# Fitting a nanobody to an Actinomycetes NIPSNAP protein

The target, a NIPSNAP family protein from Actinomycetes: MFTVQPGRREEFDRISRESTIPMMRRWGIDVLSYGPALNDEDGYVLLRAFASEEERVSVQERFYASEEWTENYEKPVTELIADYRTAVLPLDAAPRERLSR

The starting nanobody: EVQLVESGGGLVQPGGSLTLSCAASGFNFRLFAMAWYRQAPGKKRELVAGIDHNGDTKYMDSVKGRFTISRDNAKNSVYLQMNSLRAEDTAVYYCATQKRFSPYVEYKESDFGLWGQGTLVTVSS

Modelled complex:
């Protein structure tokens, strides 16, 4: 979950839709949902799923260390972020299917 | 410009306490994991403690229960409270910041790209 810099959420959303979400999917990341929070004008959510803890670590390590991310997106994306929090949850099959619809 | 400045080192007796501070500037401090490493003479630099963007902490086994890492994002600062100090804790202590934006950090030395100058802690009678 992100708090985007004030006034910059539309720009963050555009980069997400057009570039970083498609890029994550090309790198094998299962993006279940993403978008602006309805009740917080600066809030933005990214929900990703992985088949195992090992996959979560290895896929994310490859993605965030990639030249595609580090050379093109890391700086412009992180400059738009005011704060973020990460939660990692075990997910059984029933909740996962509901989130991925 | 990006800087990390450590302070708080000094000479202390066994069983004593010190608080180390690290002031960060020139980058979006809140987004990155921070760590304290130490290097004793003739030894390799080793992780002491780390704290990520969520505030989740990690400690090396020999300091667990004695040292506490904390961060103050409003002051762009990270702290190491060191209690029950022992002679084996004598080292130069370095503050370091994660070199890449990632929600996952393993605290390998290679994951850290910006380092302070170090502050000396001497534990001696």

The target site combines helical residues, including E61, Y64 and T78, with a strand spanning A82 to R85 and neighbouring T86. The binder's CDR1 and CDR2 loops mainly meet the strand, while CDR3 mainly faces the helices. Numbering is sequential along each chain.

All structures and binding effects here are computed, so experiments might disagree. Each candidate carries substitutions in the incumbent, the best binder so far.

## The strand and the Y64 surface

Problem: What does H53N/P103D do to the starting design?

Solution: It is predicted to bind worse. Binder D103 gains a salt bridge to target R48, but N53 lacks the histidine's hydrogen bond to target T86, and binder N54 loses T86 too. These losses may outweigh the gain.

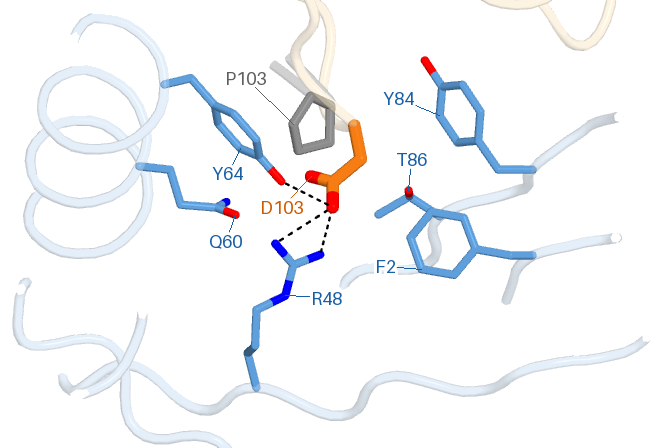
P103D beside target R48, Y64 and T86, with the old side chain gray, the new orange and target residues blue. Dashes in these pictures mark polar contacts in a single prediction; a bond that most other predictions lack is treated as absent in the text.

Problem: How does L31D/F101S fare?

Solution: Predicted binding is greatly reduced, with no reliable placement on the target. Binder L31 and F101 both rest against target T78 and Y84, and small polar replacements probably forfeit that hydrophobic cover.

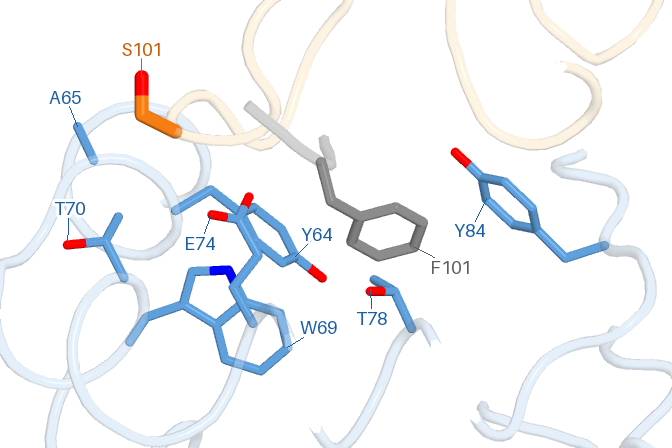
F101S overlaid on the incumbent's pose, among target Y64, W69 and Y84.

Problem: What follows from R30L/L31N?

Solution: The modelled interface deteriorates sharply, and its geometry becomes uncertain. Leucine cannot keep binder R30's salt bridge to target D83, and asparagine presumably suits target I81 less well than leucine does.

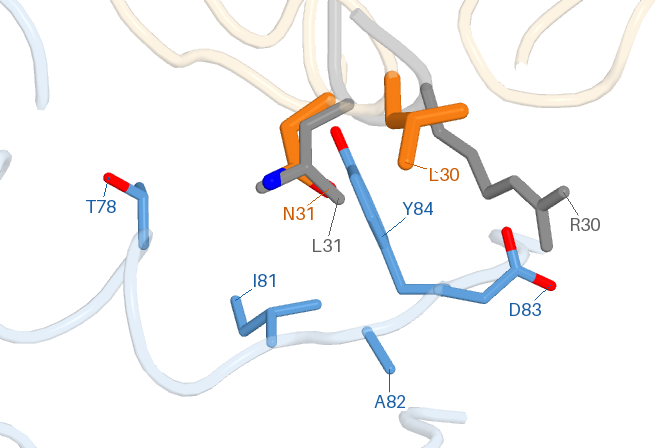
R30L/L31N near target T78, I81 and D83.

Problem: And R30H/H53I?

Solution: This pair is predicted to be strongly deleterious. No trustworthy complex emerges, perhaps because it gives up both the salt bridge to target D83 and the hydrogen bonds to target Y84 and T86.

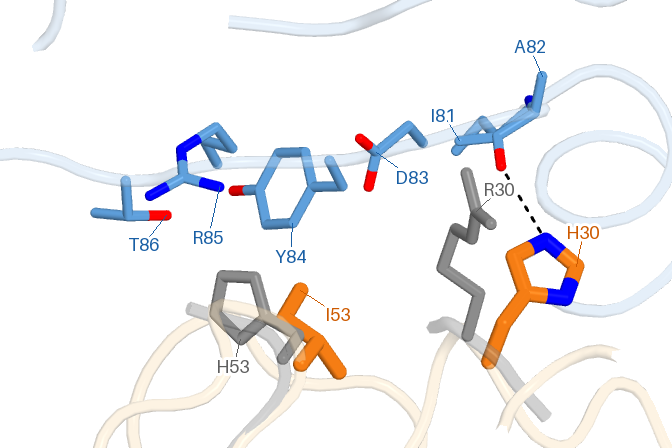
R30H/H53I alongside target D83, Y84 and T86.

Problem: What is the effect of F101Y/E106D?

Solution: It is expected to reduce affinity greatly, and the binder's position is unresolved. The added hydroxyl may fit poorly among target Y64, W69 and Y84, while aspartate retains the negative charge that binder E106 holds near target E61.

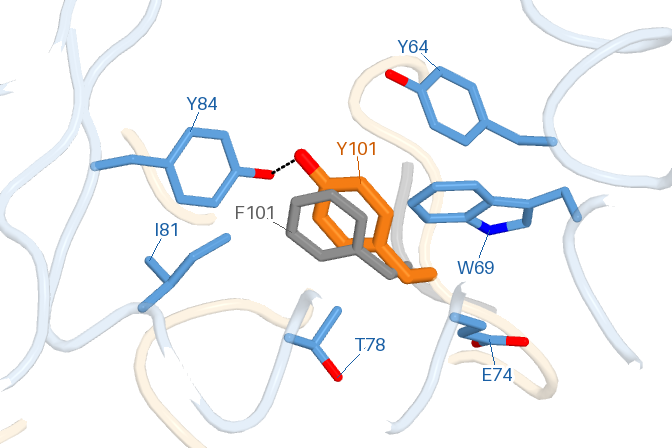
F101Y among target Y64, W69 and Y84.

Problem: How does H53D/R100M compare?

Solution: It is predicted to bind far worse, with no dependable new contacts. Binder H53 originally lies against target Y84, and R100 against target A65 and T70. Trading a ring for an acid near target D83 is one possible cost.

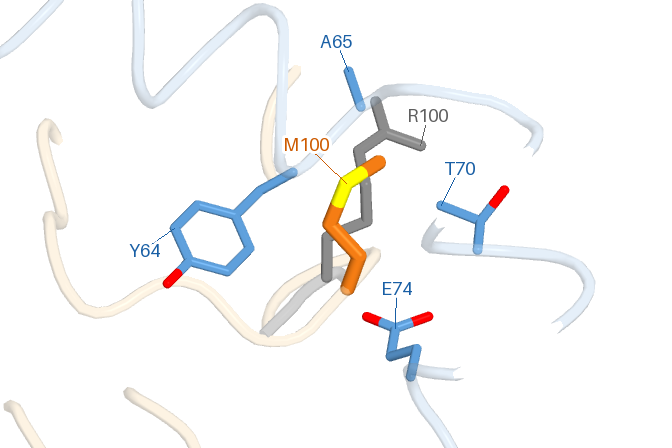
R100M near target A65 and T70.

Problem: What comes of R30Y/Y104W?

Solution: Predicted binding is reduced. Binder W104 reaches target R56 as well as V57, and Y30 hydrogen-bonds to the backbone of target I81. However, the salt bridge to target D83 and binder H53's bond to target Y84 disappear, which may matter more.

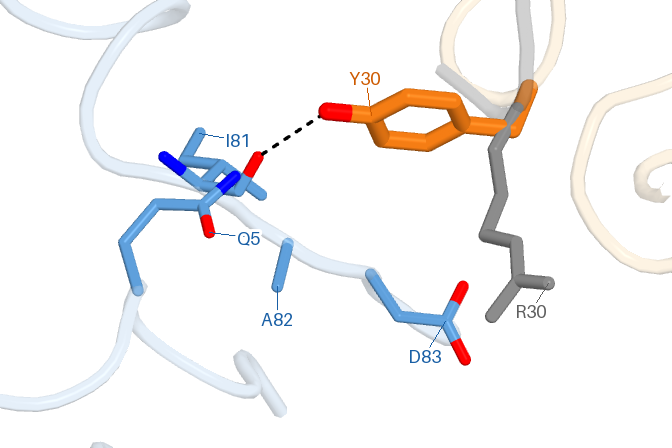
R30Y beside target I81, A82 and D83.

Problem: What happens with F29A/R100Y?

Solution: The modelled interface improves, and this candidate replaces the starting design as incumbent. Binder Y100 keeps the contacts with target A65 and T70 and adds Y64, plausibly a useful aromatic pairing. Binder position 29 makes no lasting contact before or after, but could influence loop shape, so neither substitution earns sole credit.

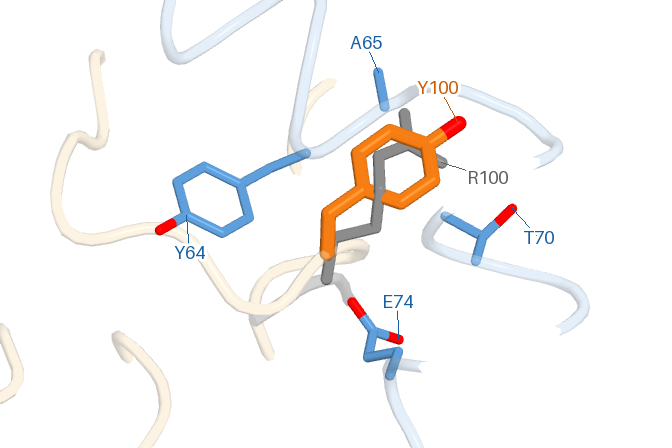
R100Y beside target Y64, A65 and T70.

## Backbone contacts and the aromatic cluster

Problem: With A29 and Y100 carried forward, what does N28L/F101V do?

Solution: Predicted binding falls steeply, leaving no settled arrangement. Leucine's side chain cannot reproduce binder N28's hydrogen bond to the backbone of target A82, and valine is probably too short to span the target's aromatic cluster.

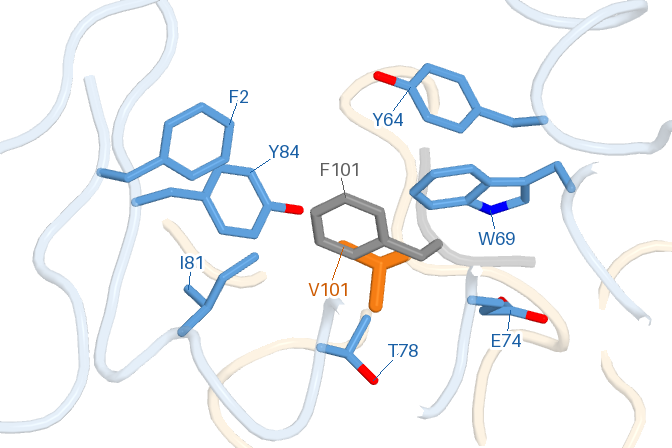
F101V among target Y64, W69 and Y84.

Problem: How does N54L/Y104E perform?

Solution: It is predicted to be highly deleterious and cannot be placed with confidence. In the incumbent, N54 bonds to the backbone of target T86 and Y104 covers target V57. Swapping polar and hydrophobic character plausibly mismatches both spots.

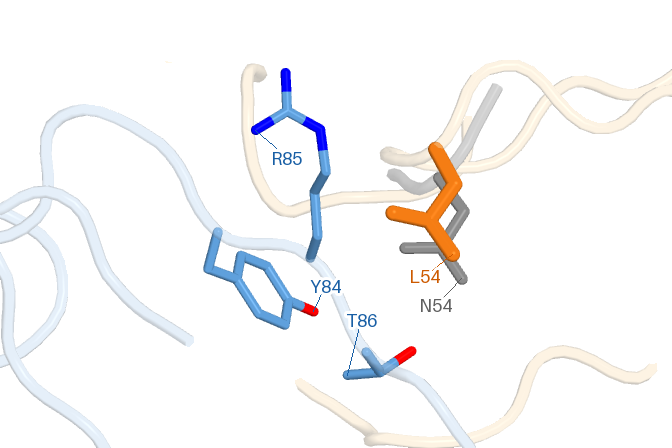
N54L overlaid on the incumbent's pose, near target R85 and T86.

Problem: What about N28K/N54W/S102M?

Solution: A large loss of affinity is expected, and the binding mode is unclear. Both binder asparagines bond to the target backbone, and S102 touches target Y64. Bulkier replacements might disrupt these contacts, though their effects cannot be separated.

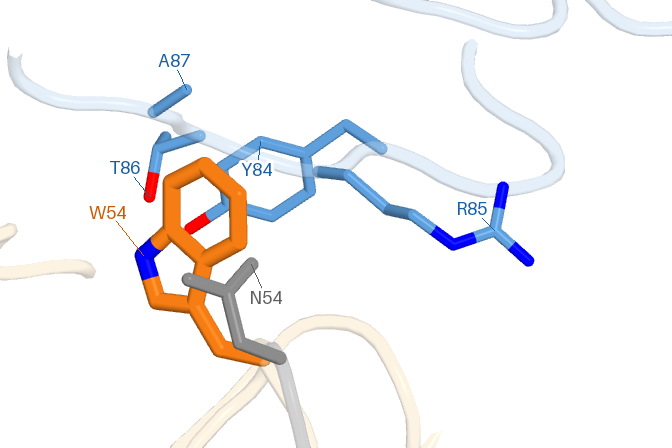
N54W overlaid on the incumbent's pose, near target R85, T86 and A87.

Problem: Where does L31P/F101M/S102Q lead?

Solution: The modelled interface deteriorates severely, with no credible fit. Proline may distort CDR1 where it meets target I81 and Y84, while methionine lacks the ring that binder F101 sets against target Y64 and W69.

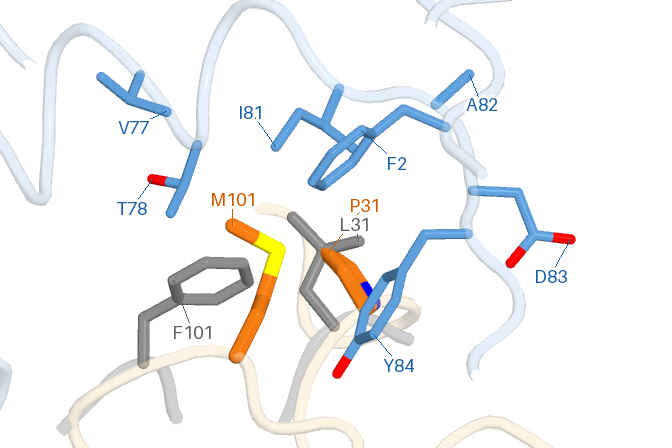
L31P/F101M near target T78, I81 and Y84.

Problem: What results from H53N/Y100R?

Solution: It is predicted to bind worse. The restored arginine touches target A65 but not Y64 or T70, and binder N53 exchanges a hydrogen bond to target T86 for one to the Y84 backbone. Either change could contribute.

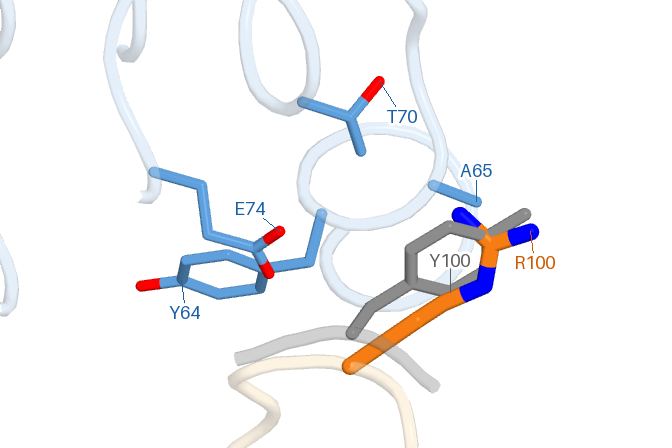
Y100R beside target Y64, A65 and T70.

Problem: Does N54D/E106D change anything?

Solution: It is expected to reduce affinity. Binder D54 gains a salt bridge to target R85, position 106 stays without steady contact, and binder Y100 loses target Y64. The contacts do not clearly explain this result.

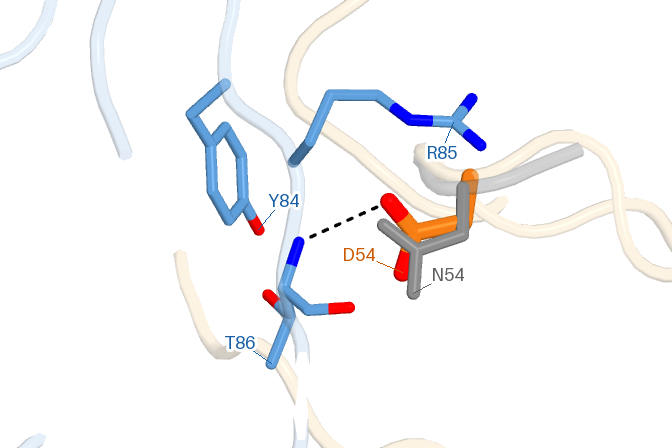
N54D alongside target Y84, R85 and T86.

## The helical face and its charged residues

Problem: What does F32W/S102F bring?

Solution: Predicted binding is improved, and both substitutions join the incumbent. Binder W32 reaches target E74, where phenylalanine has no steady partner. Binder F102 extends serine's contact with target Y64 to V57, Q60 and E61, suggesting that larger rings cover unused surface.

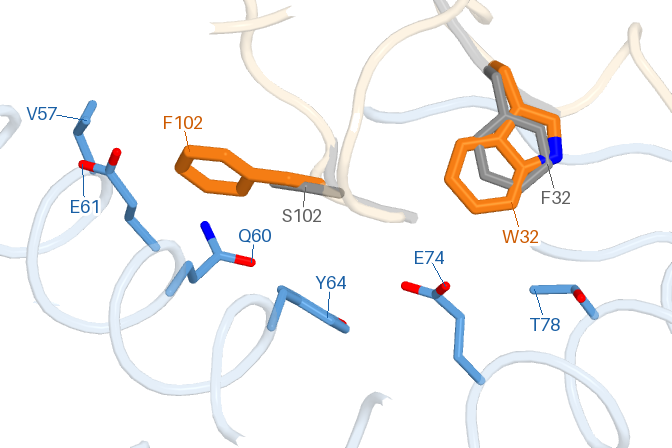
F32W/S102F with target Q60, E61, Y64 and E74.

Problem: How does G55D/P103D/E106R fare on this background?

Solution: It is expected to enhance affinity and becomes the incumbent. Where proline only packs, binder D103 forms salt bridges with target R48 and R56 and hydrogen bonds with Q60. Binder R106 newly pairs with target E61, D55 has no steady partner, and F101 loses target E74. Charge matching probably helps, although P103D also appears in a losing candidate with H53N, so its companions seem to matter.

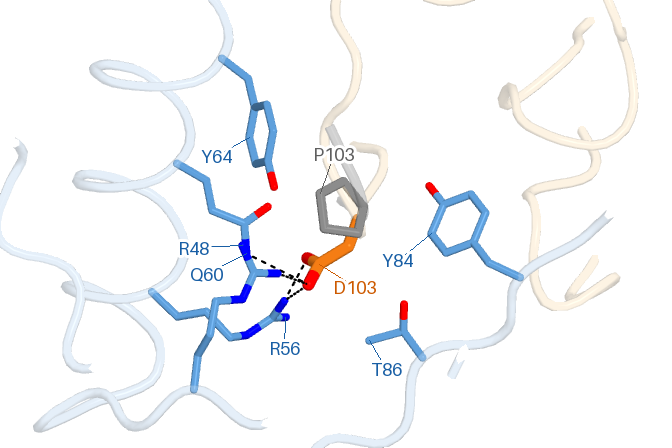
P103D among target R48, R56 and Q60.

Problem: What is the effect of F102S/D103P?

Solution: This double reversion is predicted to bind far worse, so the incumbent stays. Both restored residues touch only target Y64, giving up the packing against target Q60 and E61 and the bridges to R48 and R56. Binder F101 regains target E74, apparently without compensating.

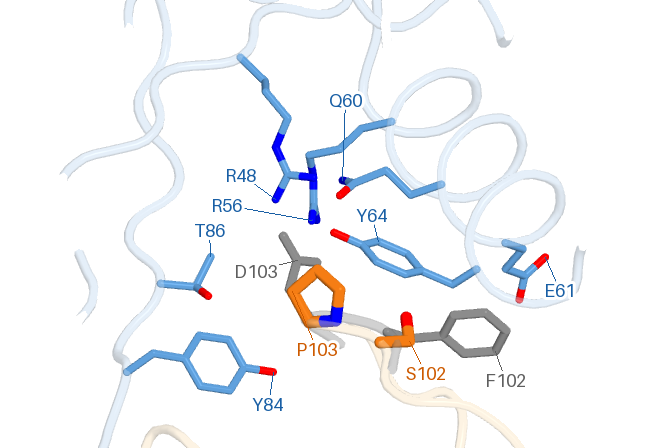
F102S/D103P near target R48, R56, Q60 and Y64.

## The whole interface

The best design carries F29A/F32W/G55D/R100Y/S102F/P103D/E106R. It is predicted to bind far better than the start, with moderate confidence in its modelled interface.

Its sequence: EVQLVESGGGLVQPGGSLTLSCAASGFNARLWAMAWYRQAPGKKRELVAGIDHNDDTKYMDSVKGRFTISRDNAKNSVYLQMNSLRAEDTAVYYCATQKYFFDYVRYKESDFGLWGQGTLVTVSS

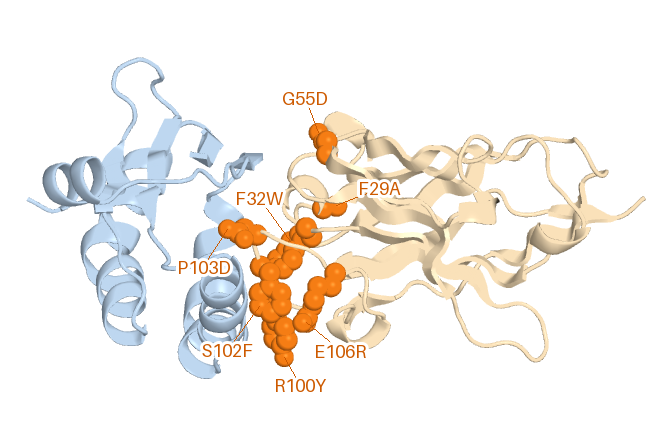
The final complex, with the target pale blue, the binder pale orange and side chains that differ from the start as orange spheres.

Along the target strand, the predictions favor the binder's original residues: positive R30 opposite target D83, hydrophobic L31 against target I81 and Y84, and N28, H53 and N54 for hydrogen bonds.

On the helices, they favor aromatic binder residues at 100, 101 and 102 around target Y64, with W32 against target E74. They also favor an acid at binder 103 facing target R48 and R56, and a base at binder 106 facing target E61.

They argue against replacing binder L31 or F101, giving up the salt bridge to target D83, or disturbing the CDR2 hydrogen bonds to target T86. Because every candidate combines substitutions, these preferences for individual positions remain inferences.